Fitting a helical minibinder to a bacterial SMI1/KNR4 family protein

How does a small protein hold a surface that is part oily and part charged? The site on this bacterial SMI1/KNR4 family protein mixes hydrophobic side chains with polar groups, many of them acidic. A binder must cover the former while giving the latter either new partners or access to water.

The target: MGEVAQRLLKFLEWASSEKVEHDPEWPSPCEILPPDNNGMITWQPVAMNPPPKFEGILLHPSLKEFYGSFWGGTLEAEYSGESVLLRVAWNDEDFNRITQIINEHVSVNMPIFVANTDSELYFGVDNITGEVWLCEPGYPPIRQVSQSLAEFLTAIS

The starting binder, with two helices and 64 residues: NKLEKYALDFLEDQVEWLEREYKRMEKSGKNSEKAERLKKMLERWAELLENFIERIKKKRKKKR

Backbone model:
Amino acid sequence: MGEVAQRLLKFLEWASSEKVEHDPEWPSPCEILPPDNNGMITWQPVAMNPPPKFEGILLHPSLKEFYGSFWGGTLEAEYSGESVLLRVAWNDEDFNRITQIINEHVSVNMPIFVANTDSELYFGVDNITGEVWLCEPGYPPIRQVSQSLAEFLTAIS
Amino acid sequence: NKLEKYALDFLEDQVEWLEREYKRMEKSGKNSEKAERLKKMLERWAELLENFIERIKKKRKKKR
């Protein structure tokens, strides 16, 4: 298990301590028990097996690891005091949407999304270098914040 | 153009994703502070989407 996957698993295990509302039209491999009396479900991260190949996309190894290791959920964290949300695919439909977004970032040579912020900015991974950049959608990347996704994930809490 | 299409699609997806996450958190009640943070983030990204759409519409009117 790579360093990106190891750090994601820790976040996912922590996040899975809270139940989420069950949506029968949005099922997931992560759902491990039937809904309770309030319609809430217990979930856990589930390894993607086999790992997805991201057909038709040349993707940096750290991004393959980030998006291709686990079925999971949205991860709340902080980076330098700012709230961020990381997106881990909940189900096949979510994964397909994520790959569509990845393709669109690649097509315009923007760093590929891994986390939003509570501003107009997101953190993206440069698909060639693996560096993490602060970005605004539709504008040139603003600045590098980490040399790698693994380093970025170590810096968030 | 391609960059505008990318930005529009990305912003629409961000709003849709955050809407789903907010709804999942709203019912818990026990995470009201977390739900408040998600609501603020959703409102911010929804505003960004609206502003971006308005910017595109103004550019297309000027070209005509």

All structures and outcomes here are computed predictions, untested by experiment. Each design makes its swaps in the reference, the best binder so far, and is compared with it.

Problem. What happens when Y6W/L11N/Q14L changes the binder's first helix?

Solution. The design is predicted to be severely damaging. Trp6 reaches the target's Pro137 but lacks the tyrosine's hydrogen bonds to His105 and Tyr122. Asn11 only grazes Pro137, where leucine rested, and Leu14 stays against the target's Phe113 but cannot hydrogen-bond to Asn116. Lost polar partners and poorer hydrophobic cover may both contribute, and no single swap can be blamed.

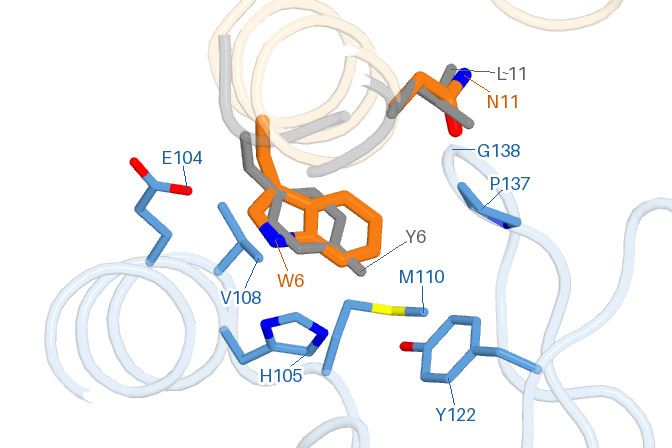
Y6W and L11N near the target's His105, Tyr122 and Pro137, with old side chains gray, new ones orange and target residues blue. Throughout, dashed lines are the polar contacts of just the one model drawn; the text goes by what most predictions agree on, which may be fewer bonds.

Problem. Can the first helix take the charge reversal E16R?

Solution. The swap is predicted to be tolerated. The binder's Glu16 forms a salt bridge with the target's Arg97, whereas Arg16 puts a like charge against it. The bridge seems to be worth little, perhaps because water screens these flexible side chains. The reference stands.

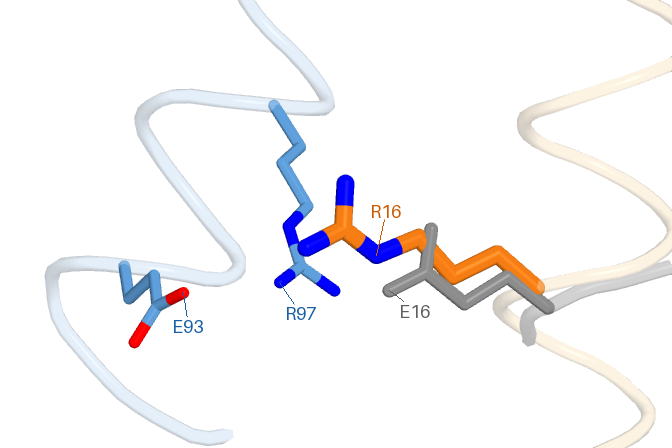
E16R beside the target's Glu93 and Arg97.

Problem. How does F10V/R24Q/L48D, spanning both helices, fare?

Solution. It is predicted to be tolerated, and is not adopted. The binder's Phe10 contacts the target's Ile101, His105, Phe113, Tyr122 and Pro137, of which valine retains only Pro137. Gln24 gives up arginine's contacts with the target's Val20 and Trp90, while Asp48 hydrogen-bonds to the backbone of Glu120 despite their like charges. The contacts do not explain why so much loss costs so little.

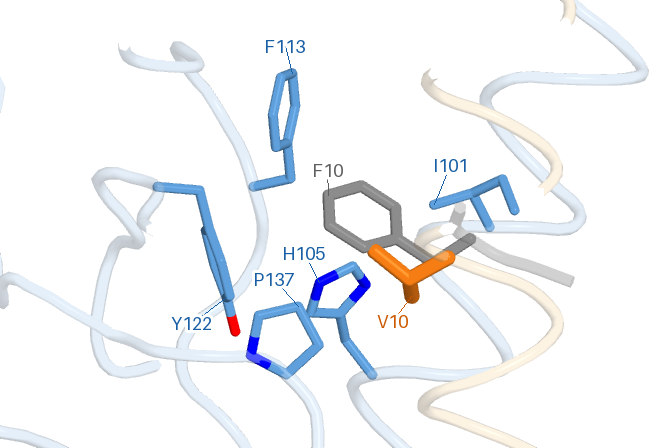
F10V among the target's Ile101, His105, Phe113, Tyr122 and Pro137.

Problem. What does S28V do at the end of the first helix?

Solution. The prediction is that it is tolerated. Serine hardly reaches the target's Met40, and valine settles against it, but the binder's Asn31 loses a hydrogen bond to the target's Glu18. This trade at the rim leaves the reference in place.

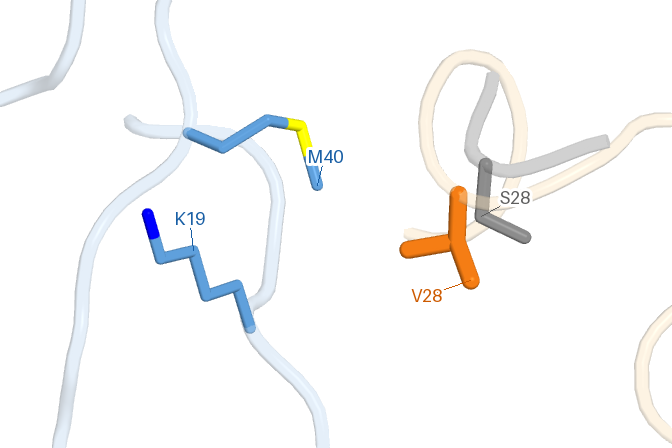
S28V near the target's Lys19 and Met40.

Problem. What if L18F puts an aromatic ring midway along the first helix?

Solution. This is predicted to be plainly damaging. Leucine only brushes the target's Leu85 and Asn116. Phenylalanine presses against both, yet the binder's neighboring Trp17 loses contact with Asn116. The ring may crowd a region that is already well fitted.

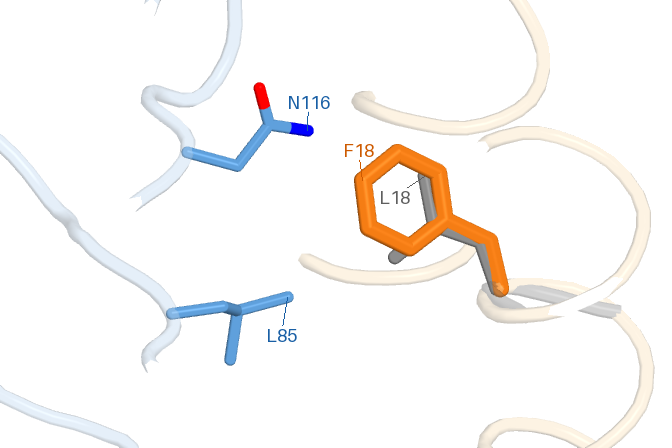
L18F beside the target's Leu85 and Asn116.

Problem. How does the first helix respond to D13W?

Solution. Tryptophan is predicted to be tolerated. The binder's Asp13 forms salt bridges with the target's Arg87 and Arg97 and touches Ile101. The indole lies against these residues and also Ile98 and Phe113, so broader packing may repay the lost charge pairs. The reference keeps its aspartate.

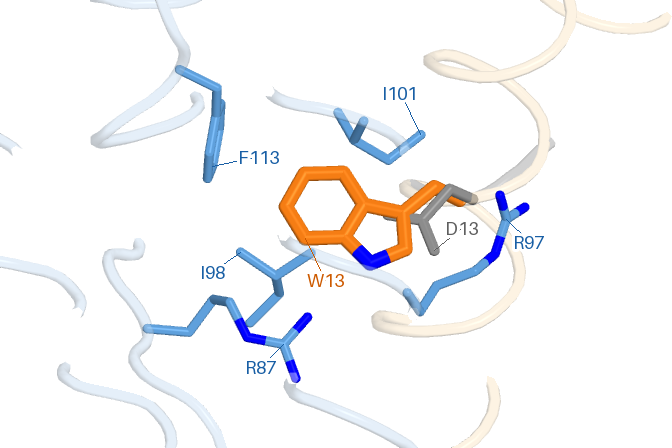
D13W among the target's Arg87, Arg97, Ile98, Ile101 and Phe113.

Problem. Does shortening an acid in the first helix, with E21D, matter?

Solution. The change is predicted to be tolerated, without displacing the reference. The binder's Glu21 leans on the target's Thr74 and hydrogen-bonds to it. Aspartate loses the packing but keeps the bond, suggesting that the carboxylate matters more than the chain carrying it.

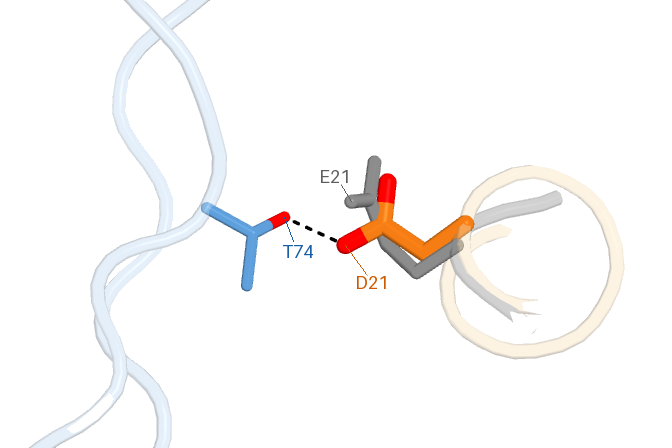
E21D beside the target's Thr74.

Problem. What follows from F10M/K27L/W45F, which alters both helices?

Solution. Together the swaps are predicted to be severely damaging. Met10 keeps phenylalanine's contacts except the target's Ile101, and Leu27 touches the target's Glu21 as lysine does. Phe45 retains Asn116 but loses tryptophan's contacts with the target's Leu121 and Pro137 and, lacking an indole NH, its hydrogen bonds to the backbone of Thr117 and Ser119. Since a design with Val10 is tolerated, W45F is the leading suspect, though it is not isolated.

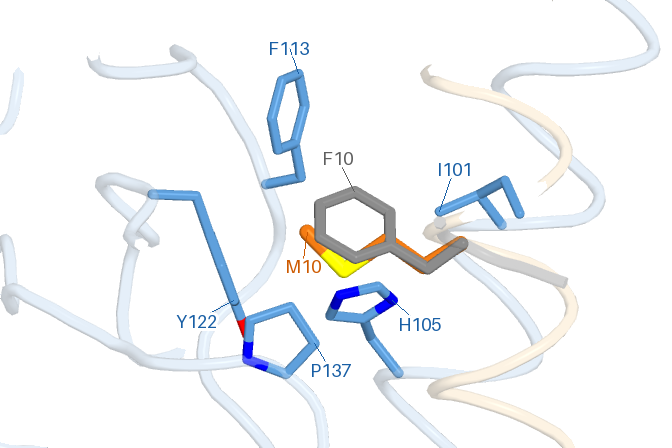
F10M among the target's Ile101, His105, Phe113, Tyr122 and Pro137.

Problem. What does the longer side chain of S28M do at the end of the first helix?

Solution. Methionine is predicted to be tolerated. Like valine, it makes the contact with the target's Met40 that serine nearly misses, and again the binder's Asn31 lets go of the target's Glu18. Hydrophobic bulk here appears to bring no net gain, so the reference stays.

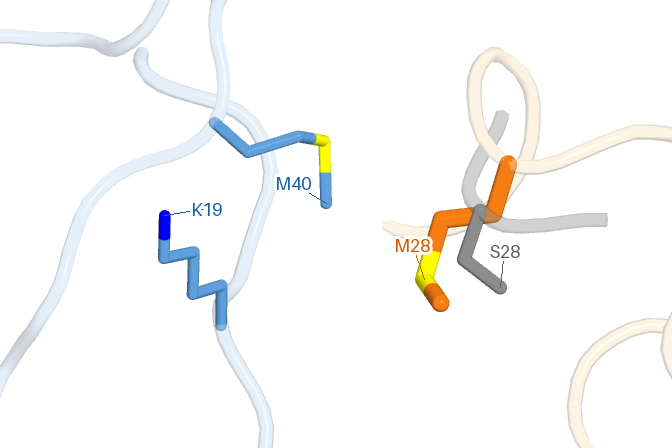
S28M near the target's Lys19 and Met40.

Problem. What comes of removing a charge from the first helix with D9N?

Solution. The swap is predicted to be tolerated and is not carried forward. The binder's Asp9 sits against the like-charged Glu104 of the target, and asparagine replaces that repulsion with a hydrogen bond. The chemistry looks more comfortable, but the contacts do not explain the absence of a gain.

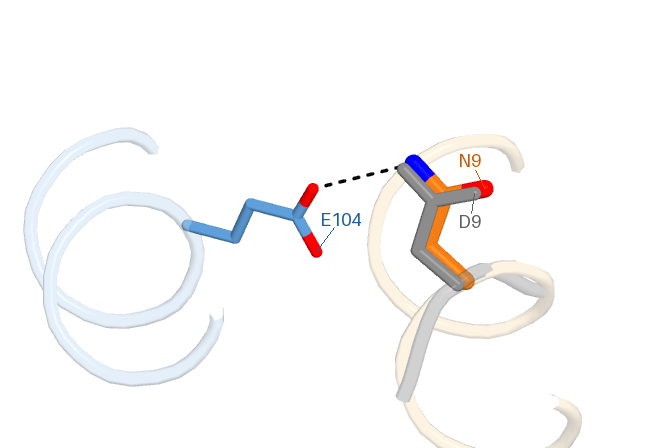
D9N beside the target's Glu104.

Problem. How do the two helices fare with L3A/Q14M/R44A?

Solution. Here the combination is predicted to be severely damaging. Ala3 loses leucine's contact with the target's Gly138 and scarcely reaches Val108. Ala44 keeps the target's Ser119 but not Asp118, and Met14 touches Phe113 and Asn116 without glutamine's hydrogen bond. That bond is also missing with Leu14, although the two truncations could be responsible as well.

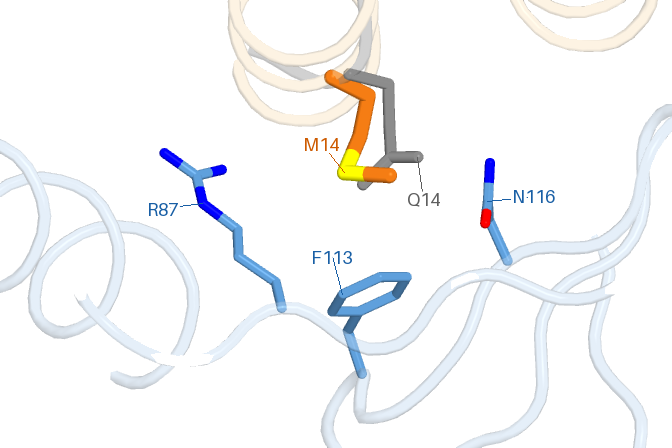
Q14M near the target's Arg87, Phe113 and Asn116.

Problem. What happens when L18V shrinks a side chain in the first helix?

Solution. Valine is predicted to be tolerated, leaving the reference unchanged. Like leucine, it merely skims the target's Leu85 and Asn116, and the binder's Trp17 keeps its contacts. Taken with L18F, this suggests that the position has a size limit and contributes little directly.

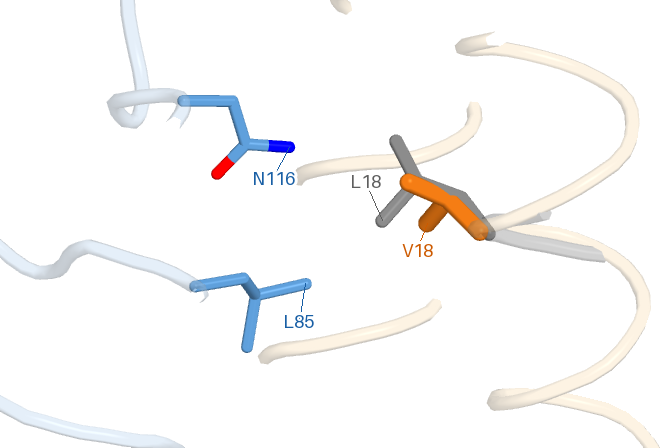
L18V beside the target's Leu85 and Asn116.

Problem. What is the effect of the aromatic set Q14Y/R24F/L48Y, spread over both helices?

Solution. It is predicted to be severely damaging. Tyr14 still hydrogen-bonds to the target's Asn116, Phe24 trades Val20 and Trp90 for Asp23, and Tyr48 adds a hydrogen bond to Glu136. Meanwhile the binder's Trp17 loses its bond to the target's Thr74 and its contacts with Leu86 and Phe113. The added bulk may unseat Trp17. If position 14 is involved, fit must matter there as well as hydrogen bonding.

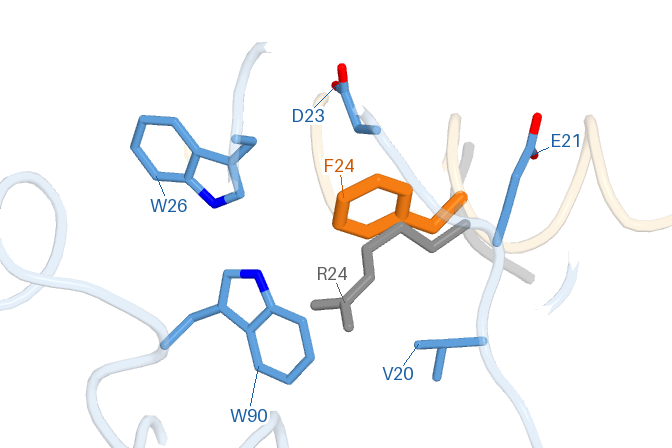
R24F near the target's Val20, Glu21, Asp23, Trp26 and Trp90.

Problem. What does M41H do in the middle of the second helix?

Solution. Histidine is predicted to be plainly advantageous, and this design becomes the reference. Methionine lies against the target's Ser83, Leu85, Thr117 and Asp118. Histidine keeps these contacts, adds Val84 and Asn116, and hydrogen-bonds to Ser83, Asn116 and the Thr117 backbone. Imidazole can both donate and accept hydrogen bonds, so it probably satisfies polar groups that methionine only covers.

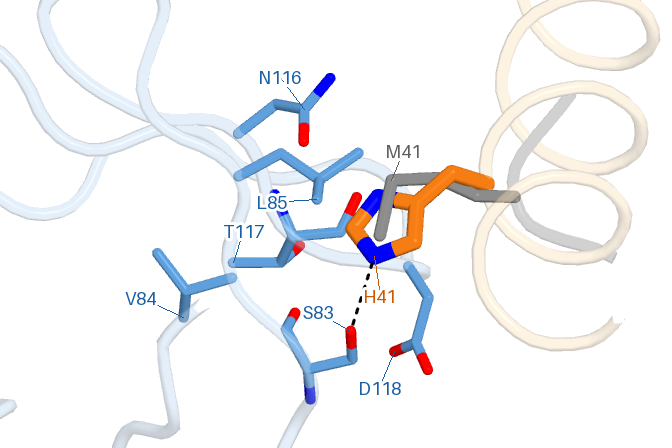
M41H among the target's Ser83, Val84, Leu85, Asn116, Thr117 and Asp118.

Problem. With His41 in place, how does E21K in the first helix fare?

Solution. Lysine is predicted to be plainly damaging. It still touches the target's Thr74 but loses the hydrogen bond that glutamate and aspartate both make. The binder's Trp17 also slips from the target's Asn116, and its Arg24 from Val20 and Trp90. An acid here may help hold this stretch of helix in position.

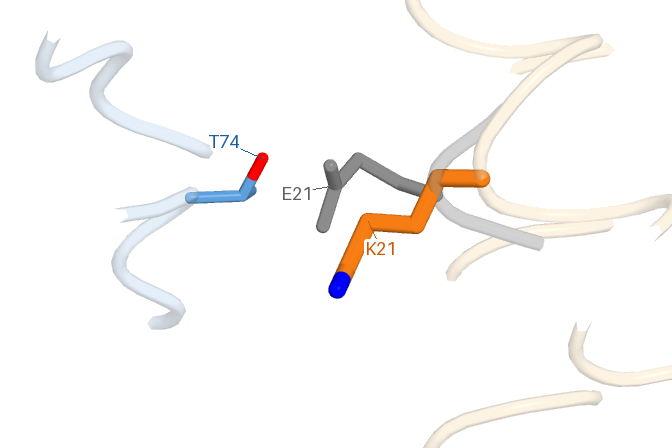
E21K beside the target's Thr74.

Problem. What about the opposite reversal, K27E, near the end of that helix?

Solution. This one is predicted to be tolerated, and the reference keeps lysine. The binder's Lys27 forms a salt bridge with the target's Glu21, while Glu27 leaves two acids side by side. As at position 16, exposure to water may blunt the repulsion.

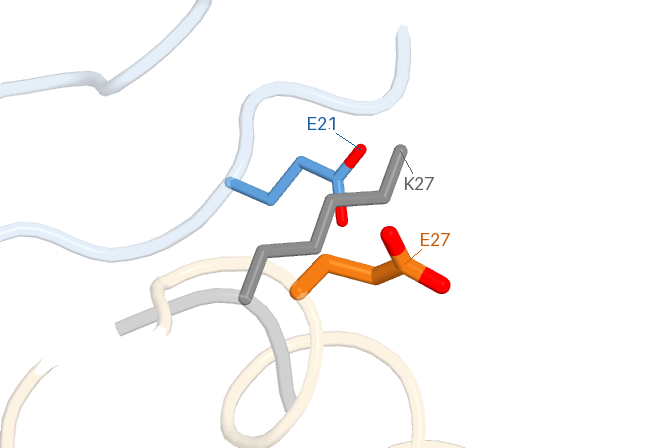
K27E beside the target's Glu21.

Problem. Does K34Q, early in the second helix, make a difference?

Solution. Glutamine is predicted to be tolerated. The reference's Lys34 rests against the target's Glu76, and the amide keeps that contact while adding a hydrogen bond. Either polar group seems to suit this acidic edge, and the swap is not adopted.

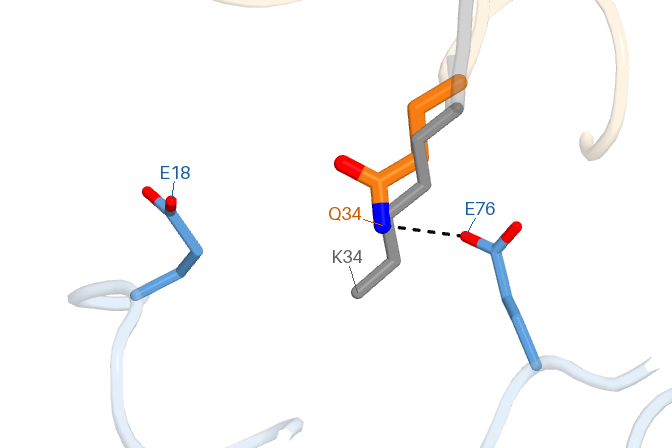
K34Q near the target's Glu18 and Glu76.

Problem. What happens when F10R brings a charge into the first helix?

Solution. On its own, this swap is predicted to be severely damaging. Arginine keeps the ring's contacts with the target's Ile101, His105, Phe113 and Pro137, but loses Tyr122 and approaches the like-charged Arg87. The tolerated Val10 design gives up more packing, so the likely cause is a positive charge in a largely hydrophobic pocket beside another cation.

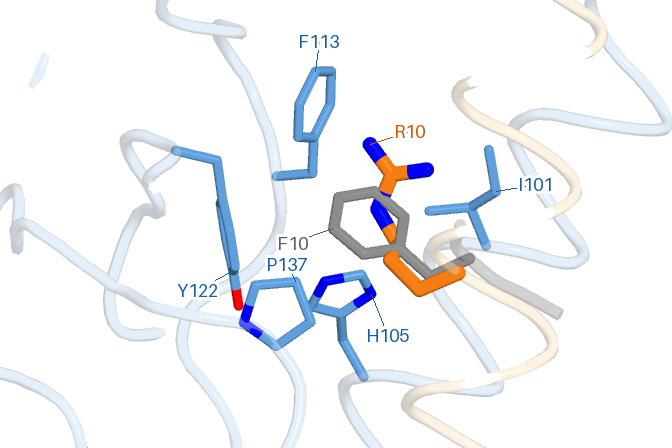
F10R among the target's Ile101, His105, Phe113, Tyr122 and Pro137.

Problem. How does K2I/Y6V/L38I, which puts branched side chains in both helices, fare?

Solution. The set is predicted to be plainly advantageous and becomes the reference. Ile2 stays on the target's Val108 but loses lysine's backbone hydrogen bond to Ser107. Val6 keeps the target's Glu104, His105 and Val108, giving up Met110 and the bonds to His105 and Tyr122, and Ile38 draws back from Leu85. Compact hydrophobic groups may seat the helix better, but these losses do not explain the gain, and no swap can take individual credit. Tyr6's hydrogen bonds appear dispensable.

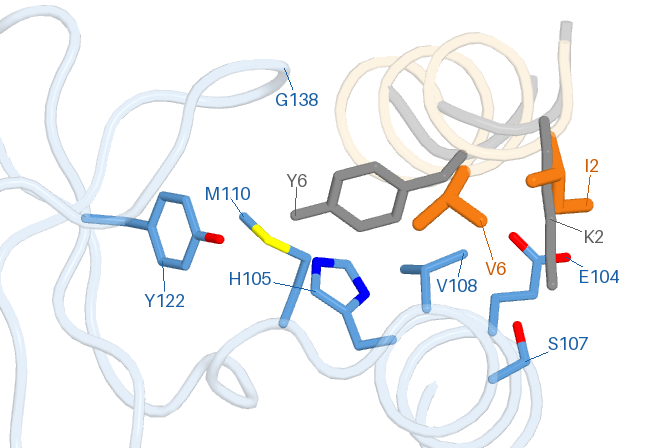
Y6V and K2I near the target's Glu104, His105, Ser107, Val108, Met110, Tyr122 and Gly138.

The best design overall carries K2I/Y6V/L38I/M41H. It is predicted to be plainly advantageous over the start, with a confidently modelled interface.

Its sequence: NILEKVALDFLEDQVEWLEREYKRMEKSGKNSEKAERIKKHLERWAELLENFIERIKKKRKKKR

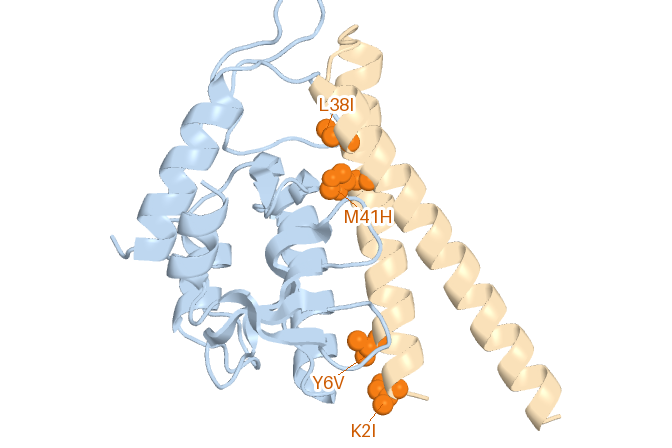
The whole final complex, with the target pale blue, the binder pale orange and the side chains that differ from the start as orange spheres.

What, then, does this target want? The predictions favor side chains that both fill space and hydrogen-bond around its Asn116 and Thr117. The binder's His41 is the clearest case, being the only gain traced to a single swap. Trp45 and Gln14 also look worth keeping, although they are only ever replaced alongside other residues. Trp17 is never swapped, but it spans the target's Thr74, Leu85 and Phe113, and several damaging designs disturb it.

Along the binder's first helix, the predictions favor an uncharged, hydrophobic residue at 10, a modest aliphatic one at 18, and an acid at 21 to hydrogen-bond with the target's Thr74. Ile2 and Val6, facing the target's Val108, are favored as a set with Ile38. Binder positions 9, 13, 16, 27, 28 and 34 accept different chemistry with little predicted change.

The things to avoid are a positive charge at binder position 10 or 21 and extra bulk beside Trp17. On this surface, added contacts seem to be worth having only when the central ones stay intact.